The binder covers a two-part surface on the HK97 family phage prohead protease from Clostridium perfringens: a C-terminal helix with the loop leading into it, and a patch of strands and loops rich in polar side chains. The structures are models, and every effect on binding described here comes from calculation rather than experiment.

The target sequence is: MEIRKLEDGSIELFGYVNISERNSKLLHENGMRFREQIKKGAWKRAIERNDDIKLLLNHSWDKIYGSTNEDLRLYEDNIGARFSIRTNNEELIKHAENNDFKGLSFAFRCNDDEYINDKGYKLRYVKDMDVSEVSLLTVEPAYDGCLVEMRDKDGNALETRDYKLELEETREETQDFSIIEKEIEILKLKAI

The starting design, an 87-residue minibinder with four helices, is: MDFEKLFNLIKKLDVESKIKVVKEILEKLADVLSEEAYNEIKEEVEYGFKYIEETGSGDFNEEQLQILLNFFIQDFLEEVEEAMEEQ

Here is the predicted structure of the unmutated complex.
């Protein structure tokens, strides 16, 4: 996720909520091992069907920061679901200034999926879905693509996918392969 | 190991160098991980590279390739970290 400060004191947030056809972490549920991915086109159809997708904080409907009907741009490009929002919201600006954002997320209801068996685990393709919200997270997900149980306003089950943000850049001085090789050797030495 | 620091170093590399570093790390993991852990990580690395080759044979610009690689590399390093902790 990238944050841009504008001349009028507002900010612009933009990034990818999801990368299409990116496999999740290997998950275990009820004796089943699986990975999942959102197929290309699922986001485009979800956005076309719901012209009022909300931007929330931490999946909370008390913290609505934007909407695709107003100020939230949300679209599928050739790599995934991209969002952008320009805002003068003081709470968002404070979170951005304090480096509070830890992740991005979305909640969906699956309309069509397919499971393919592969080498001791299943691969789930989410081929069609409804999306009600995307979220900025100030709580770090346990791991990328982790599942969180949620319910919509009517009590129906939602599936969520919480993603860590790209790690912040340390102050860089060099793009040096010798530093990277040294870190790789340290990794090897930590093994049994 | 500071995987966060390692990812930040790799993230600054060009596309060719990112691919090279991932392959070098994967090669060294064969000596330090169980066969099962290594094969699971290798399969995901191969999926990511195949996906980029088949989908991105001219369809991705440099910026898009960098974004895709950064996500795949983050996934790769996270799985490596988890596998190292389980040993």
């Amino acid at each position: 996720m990238e944050i841009r400060k504008l001349e009028d004191g507002s900010i612009e947030l933009f990034g990818y909520v999801n990368i299409s056809e990116r496999n999740s972490k290997l998950l275990h549920e009820n004796g089943m091992r699986f990975r999942e991915q959102i197929k290309k086109g699922a986001w485009k159809r979800a956005i076309e069907r719901n012209d009022d997708i909300k931007l929330l904080l931490n999946h909370s409907w008390d913290k609505i920061y934007g909407s695709t009907n107003e100020d939230l741009r949300l679209y599928e490009d050739n790599i995934g679901a991209r969002f952008s929002i320009r805002t003068n919201n003081e709470e968002l600006i404070k979170h951005a200034e304090n480096n509070d954002f830890k992740g991005l997320s979305f909640a969906f209801r699956c309309n069509d999926d397919e499971y393919i068996n592969d080498k001791g685990y299943k691969l789930r393709y989410v081929k069609d879905m409804d999306v009600s919200e995307v979220s900025l997270l100030t709580v770090e997900p346990a791991y990328d693509g982790c599942l969180v149980e949620m319910r919509d306003k009517d009590g129906n089950a939602l599936e969520t996918r919480d993603y860590k943000l790209e790690l912040e850049e340390t102050r860089e001085e060099t793009q040096d392969f010798s530093i990277i090789e040294k870190e790789i050797e340290i990794l090897k030495l930590k093994a049994i | 190991m500071d995987f966060e620091k390692l990812f930040n170093l790799i993230k600054k590399l060009d596309v060719e160098s990112k691919i090279k570093v991932v392959k070098e790390i994967l090669e060294k993991l064969a000596d330090v991980l169980s066969e099962e852990a290594y094969n699971e990580i290798k399969e995901e690395v191969e999926y990511g590279f195949k996906y980029i080759e088949e989908t991105g044979s001219g369809d991705f610009n440099e910026e898009q390739l960098q974004i895709l690689l950064n996500f795949f590399i983050q996934d790769f390093l996270e799985e490596v970290e988890e596998a190292m902790e389980e040993q």

Each candidate is built on and compared with the incumbent, the best design so far. Numbered positions are the binder's, while lettered residues such as R22 are the target's.

The first candidate combines L to I at position 9 with D to K at position 75, and predicted binding is sharply reduced. The leucine lay against I179 and I180, and the aspartate paired with R22, though close to the acidic D144. Lysine could repel R22, but the complex cannot be modelled reliably and neither mutation can be singled out.

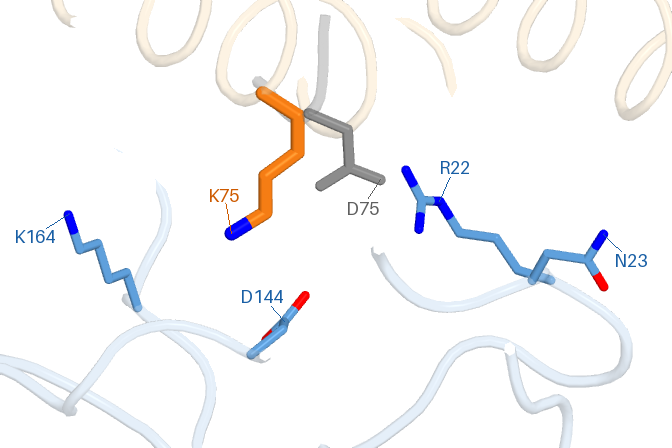
D to K at position 75 near R22, N23, D144 and K164, with the old side chain gray, the new one orange and target residues blue. In every panel, a dashed line is a polar contact in that particular model; only those that persist from model to model count as bonds in the text.

L to M at position 9, with Q to N at position 74, is predicted to weaken binding greatly. Methionine keeps I179 and I180 and adds E183. In helix 4, the glutamine grazed D144 and the K164 to E166 stretch, whereas the shorter asparagine reaches only D144. These small shifts hardly explain such a loss.

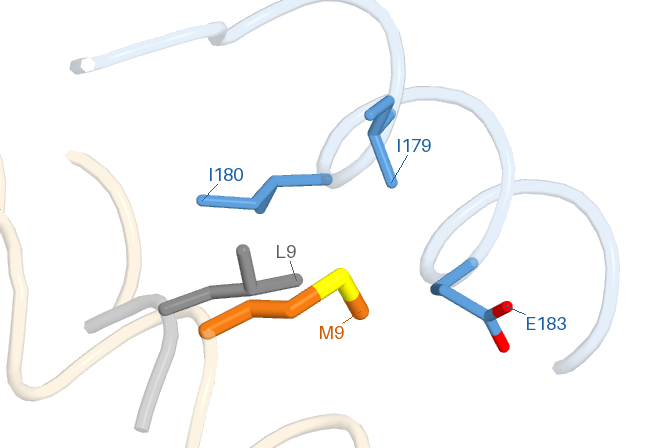
L to M at position 9, with I179, I180 and E183.

With K to R at position 28 and L to P at position 68, predicted binding is reduced. Arginine retains the salt bridge to E185 but gives up the lysine's contact with I184. Proline sits against I79, yet it lacks a backbone NH and may distort helix 4. Either could be responsible.

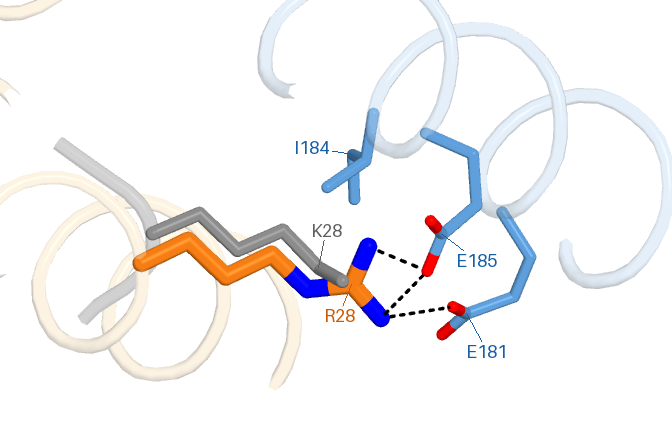
K to R at position 28, with E181, I184 and E185.

K to R at position 5, alone, greatly reduces predicted binding. The lysine in helix 1 only brushed E183, and arginine finds no lasting partner. The charge is the same, and the contacts do not account for the size of the effect.

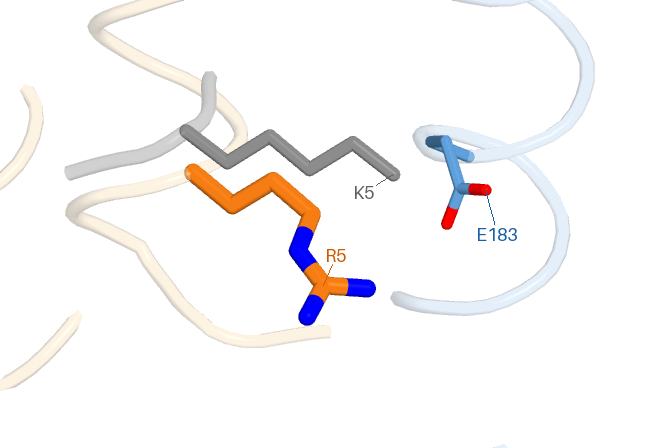
K to R at position 5, beside E183.

Pairing N to V at position 8 with V to I at position 21 leaves predicted binding unchanged. The new valine rests on E169, in a loop the asparagine merely skimmed, while isoleucine keeps I180 but loses F177. Gains and losses may cancel.

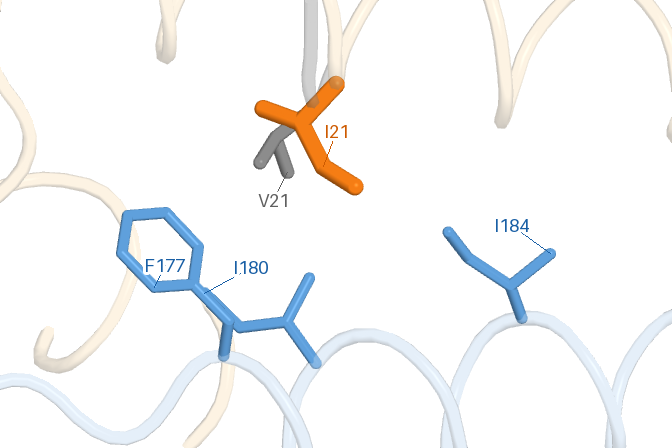
V to I at position 21, with F177, I180 and I184.

The next candidate carries K to E at position 28 and Q to Y at position 87, and predicted binding holds level. Glutamate stays against I184 and trades the salt bridge with E185 for one with K188, so this part of the target helix offers a partner for either charge. The terminal tyrosine makes only glancing contact with A191.

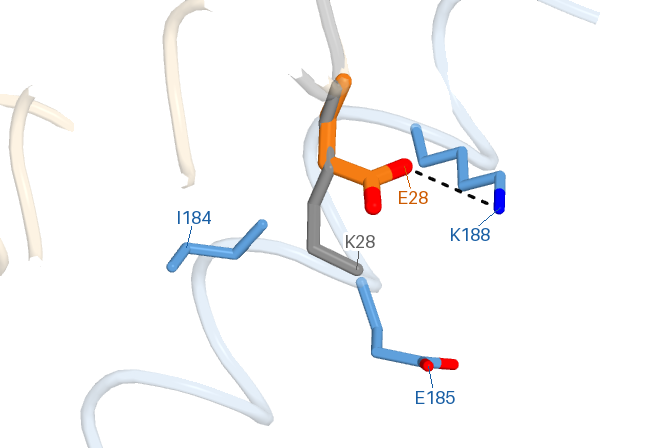
K to E at position 28, with I184, E185 and K188.

E to D at position 36, together with Y to H at position 47, is predicted to weaken binding. Neither acid at position 36 holds a steady contact. The tyrosine, however, lay against N23 and hydrogen-bonded to Q37 and the E21 backbone, and the shorter histidine scarcely reaches them. That is the likelier cause, though this pair cannot isolate it.

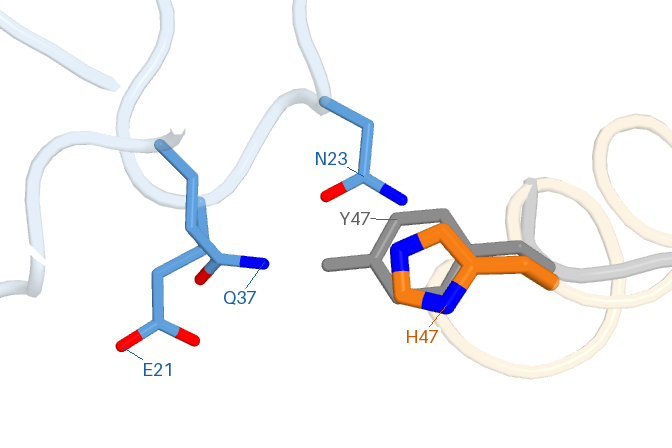
Y to H at position 47, with E21, N23 and Q37.

D to L at position 2 improves predicted binding. The aspartate had no stable partner, whereas leucine settles against L187 and K190, plausibly covering exposed hydrocarbon on the target helix. The methionine at position 1 lets go of E183, I186 and L187, but the exchange is favorable overall. This candidate becomes the incumbent.

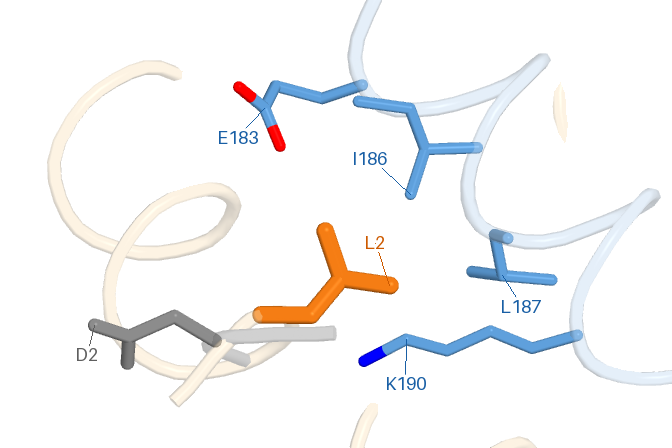
D to L at position 2, with E183, I186, L187 and K190.

Predicted binding is unchanged by E to K at position 85. Neither side chain engages the target from this end of helix 4, which probably explains why reversing the charge matters so little.

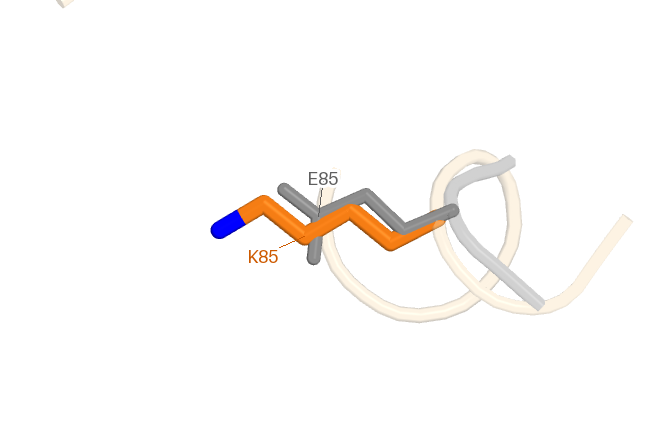
E to K at position 85, with no target residue near enough to draw.

E to L at position 79 is predicted to weaken binding severely. The glutamate formed a salt bridge with R35, and leucine makes no sustained contact. Position 40 also loses its bridge to R33, and position 44 its hydrogen bond to N23 and its packing against R35. The acid seems to support a wider polar network.

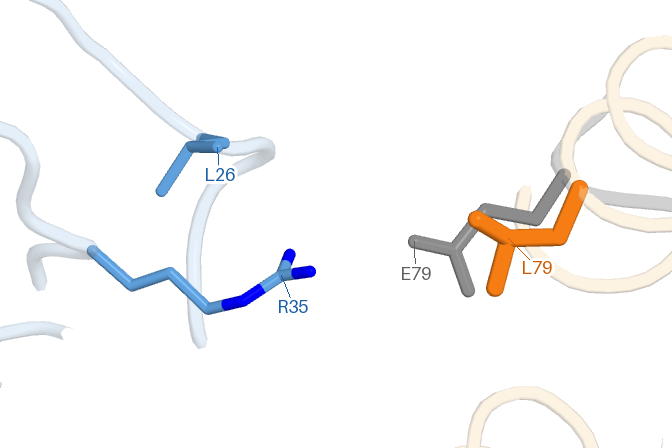
E to L at position 79, with L26 and R35.

Combining T to Q at position 55 with Q to S at position 64 reduces predicted binding. The new glutamine hydrogen-bonds to K40, which threonine hardly reached, and serine still touches I79. Serine covers less surface and favors helices less than glutamine, but the contacts give no clear explanation.

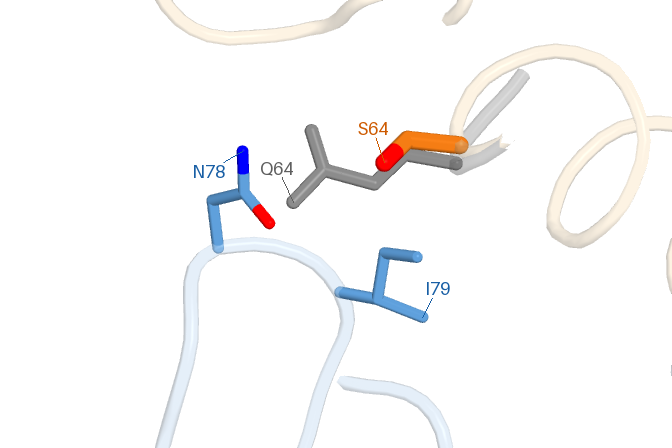
Q to S at position 64, with N78 and I79.

K to S at position 12 and F to Q at position 60 together leave predicted binding much as it was. Position 12 shifts from T174 to E172. Glutamine abandons the phenylalanine's contacts with N78 and I79, so that ring appears dispensable, at least in this pairing.

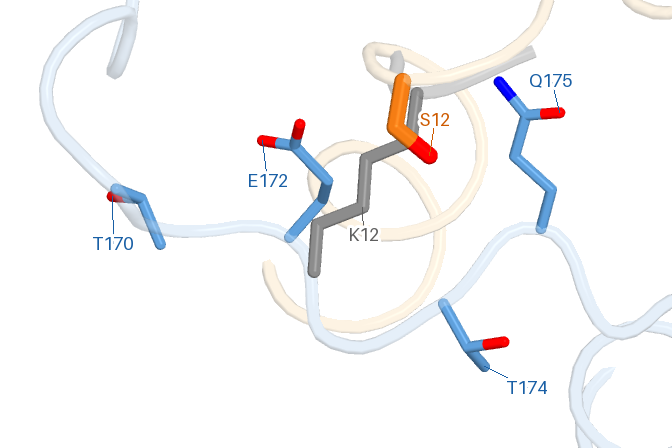
K to S at position 12, with T170, E172, T174 and Q175.

After F to W at position 71, predicted binding is greatly reduced. Both rings lie against I19 and R22, while in helix 3, position 51 swaps its hydrogen bond to K40 for one to the S20 backbone. The previous candidate made that swap without penalty, so it is a poor explanation. The larger indole may simply fit badly.

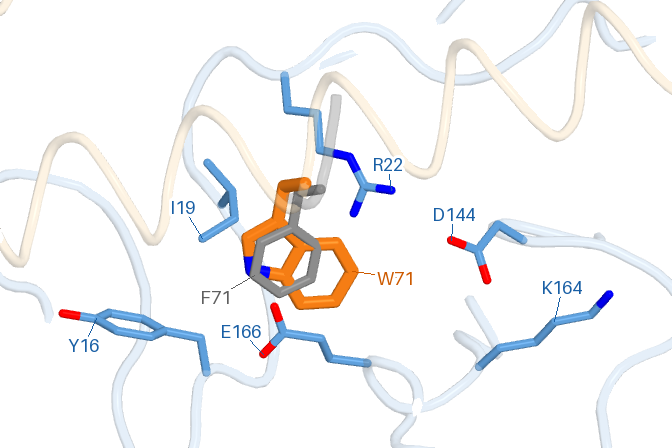
F to W at position 71, with Y16, I19, R22, D144, K164 and E166.

V to L at position 32, with E to N at position 44, is predicted to strengthen binding. Leucine meets K188 and A191, as valine did, and is better suited to a helix. Asparagine keeps the hydrogen bond to N23 and the packing against R35, while giving up the R35 salt bridge and a hydrogen bond to Y121. The glutamate at position 40 now contacts L26, Y121 and the R35 backbone, suggesting that helix 3 seats more closely. The credit cannot be divided, and both mutations enter the incumbent.

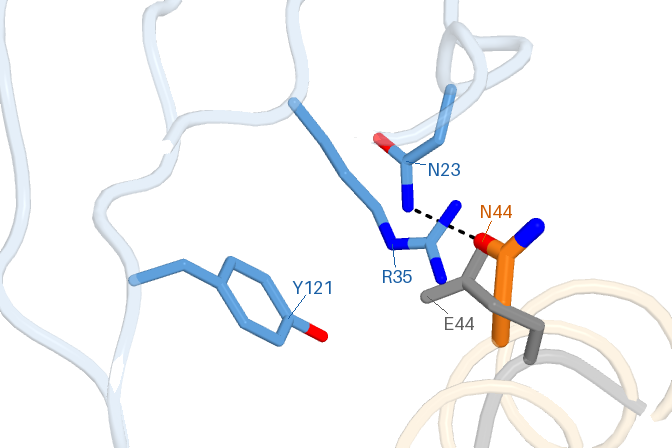
E to N at position 44, with N23, R35 and Y121.

Predicted binding stays level with L to N at position 9 and E to Y at position 82. Asparagine has only a faint hold on I179 and I180, and tyrosine loses the salt bridge to K25. Neither interaction looks essential, although new contacts from position 28 to K188 and position 84 to K190 may compensate.

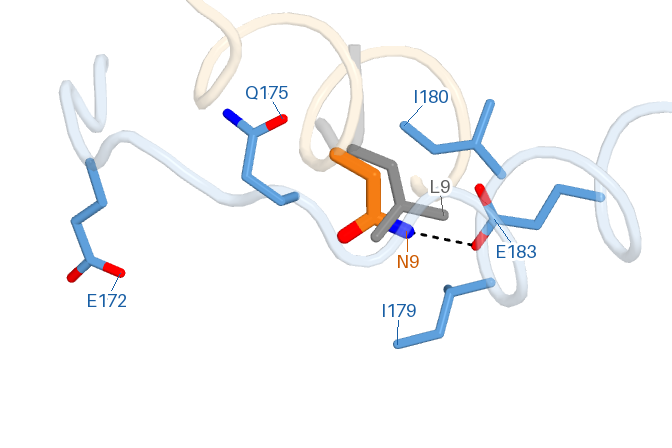
L to N at position 9, with E172, Q175, I179, I180 and E183.

L to M at position 9, this time alone, leaves predicted binding unchanged. Methionine again keeps I179 and I180 and adds E183. This tolerance points to the mutations at positions 74 and 75 as the trouble in the first two candidates, although the incumbent has since changed and isoleucine has not been tested alone.

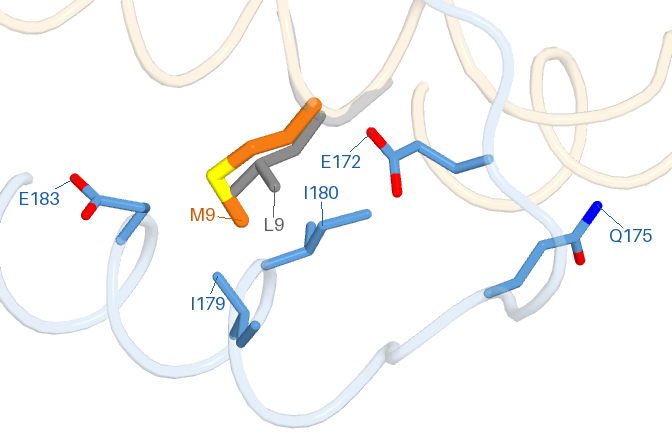
L to M at position 9, with E172, Q175, I179, I180 and E183.

Y to R at position 47 is predicted to weaken binding. Arginine forms a salt bridge with D118 but forfeits the tyrosine's contacts with E21, N23 and Q37. Taken with the histidine result, this suggests that the site favors tyrosine's combination of ring, reach and hydroxyl.

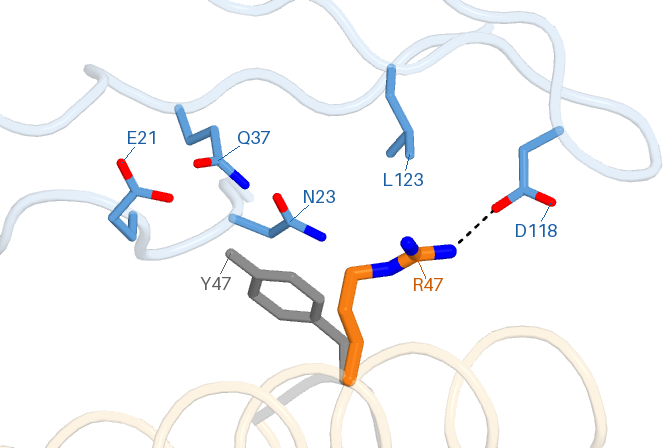
Y to R at position 47, with E21, N23, Q37, D118 and L123.

With L to Y at position 32, predicted binding is unchanged. Tyrosine rests against K188 and A191 just as leucine does, so the end of the target helix seems to accommodate extra bulk without rewarding it.

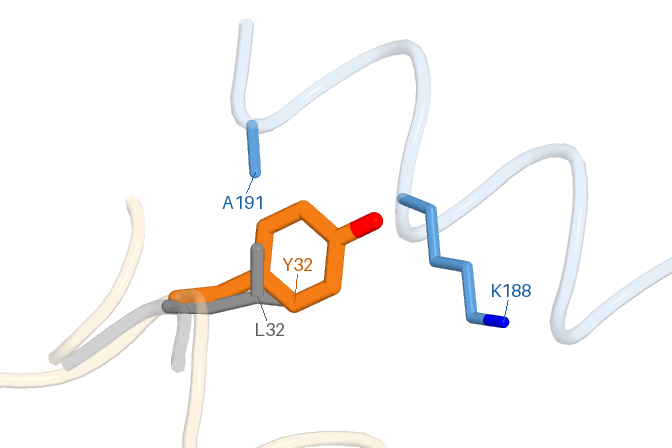
L to Y at position 32, with K188 and A191.

The best design overall carries D to L at position 2, V to L at position 32 and E to N at position 44. Its interface is modelled with confidence, and predicted binding is improved over the start. In this model the leucine at position 2 no longer shows its earlier contacts, so the explanation for its benefit remains tentative.

Its sequence is: MLFEKLFNLIKKLDVESKIKVVKEILEKLADLLSEEAYNEIKENVEYGFKYIEETGSGDFNEEQLQILLNFFIQDFLEEVEEAMEEQ

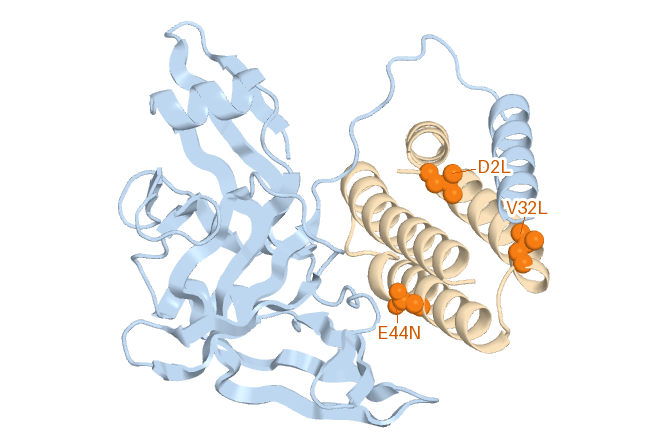
The final complex, with the target pale blue, the binder pale orange and side chains that differ from the start as orange spheres.

Along the target's C-terminal helix, the predictions favor nonpolar cover for F177, I180, I184, L187 and A191, supplied by binder positions such as 3, 6, 13, 21, 25 and 32. Leucine is preferred to aspartate at position 2, and lysine, which pairs with E183 in the final model, to arginine at position 5. Positions 9, 28 and 32 allow some variation.

On the polar patch, the predictions are more demanding. They favor tyrosine at position 47 for E21, N23 and Q37, phenylalanine at position 71 for I19 and R22, and glutamate at position 79 for R35. Asparagine at position 44, facing N23, is favored in combination with leucine at position 32. On weaker evidence from paired mutations, they support keeping glutamine at position 74 and aspartate at position 75 opposite R22. They argue against enlarging the ring at position 71, replacing the acid at position 79 with leucine, trading the tyrosine's hydrogen bonds for a salt bridge and, less certainly, putting proline in helix 4.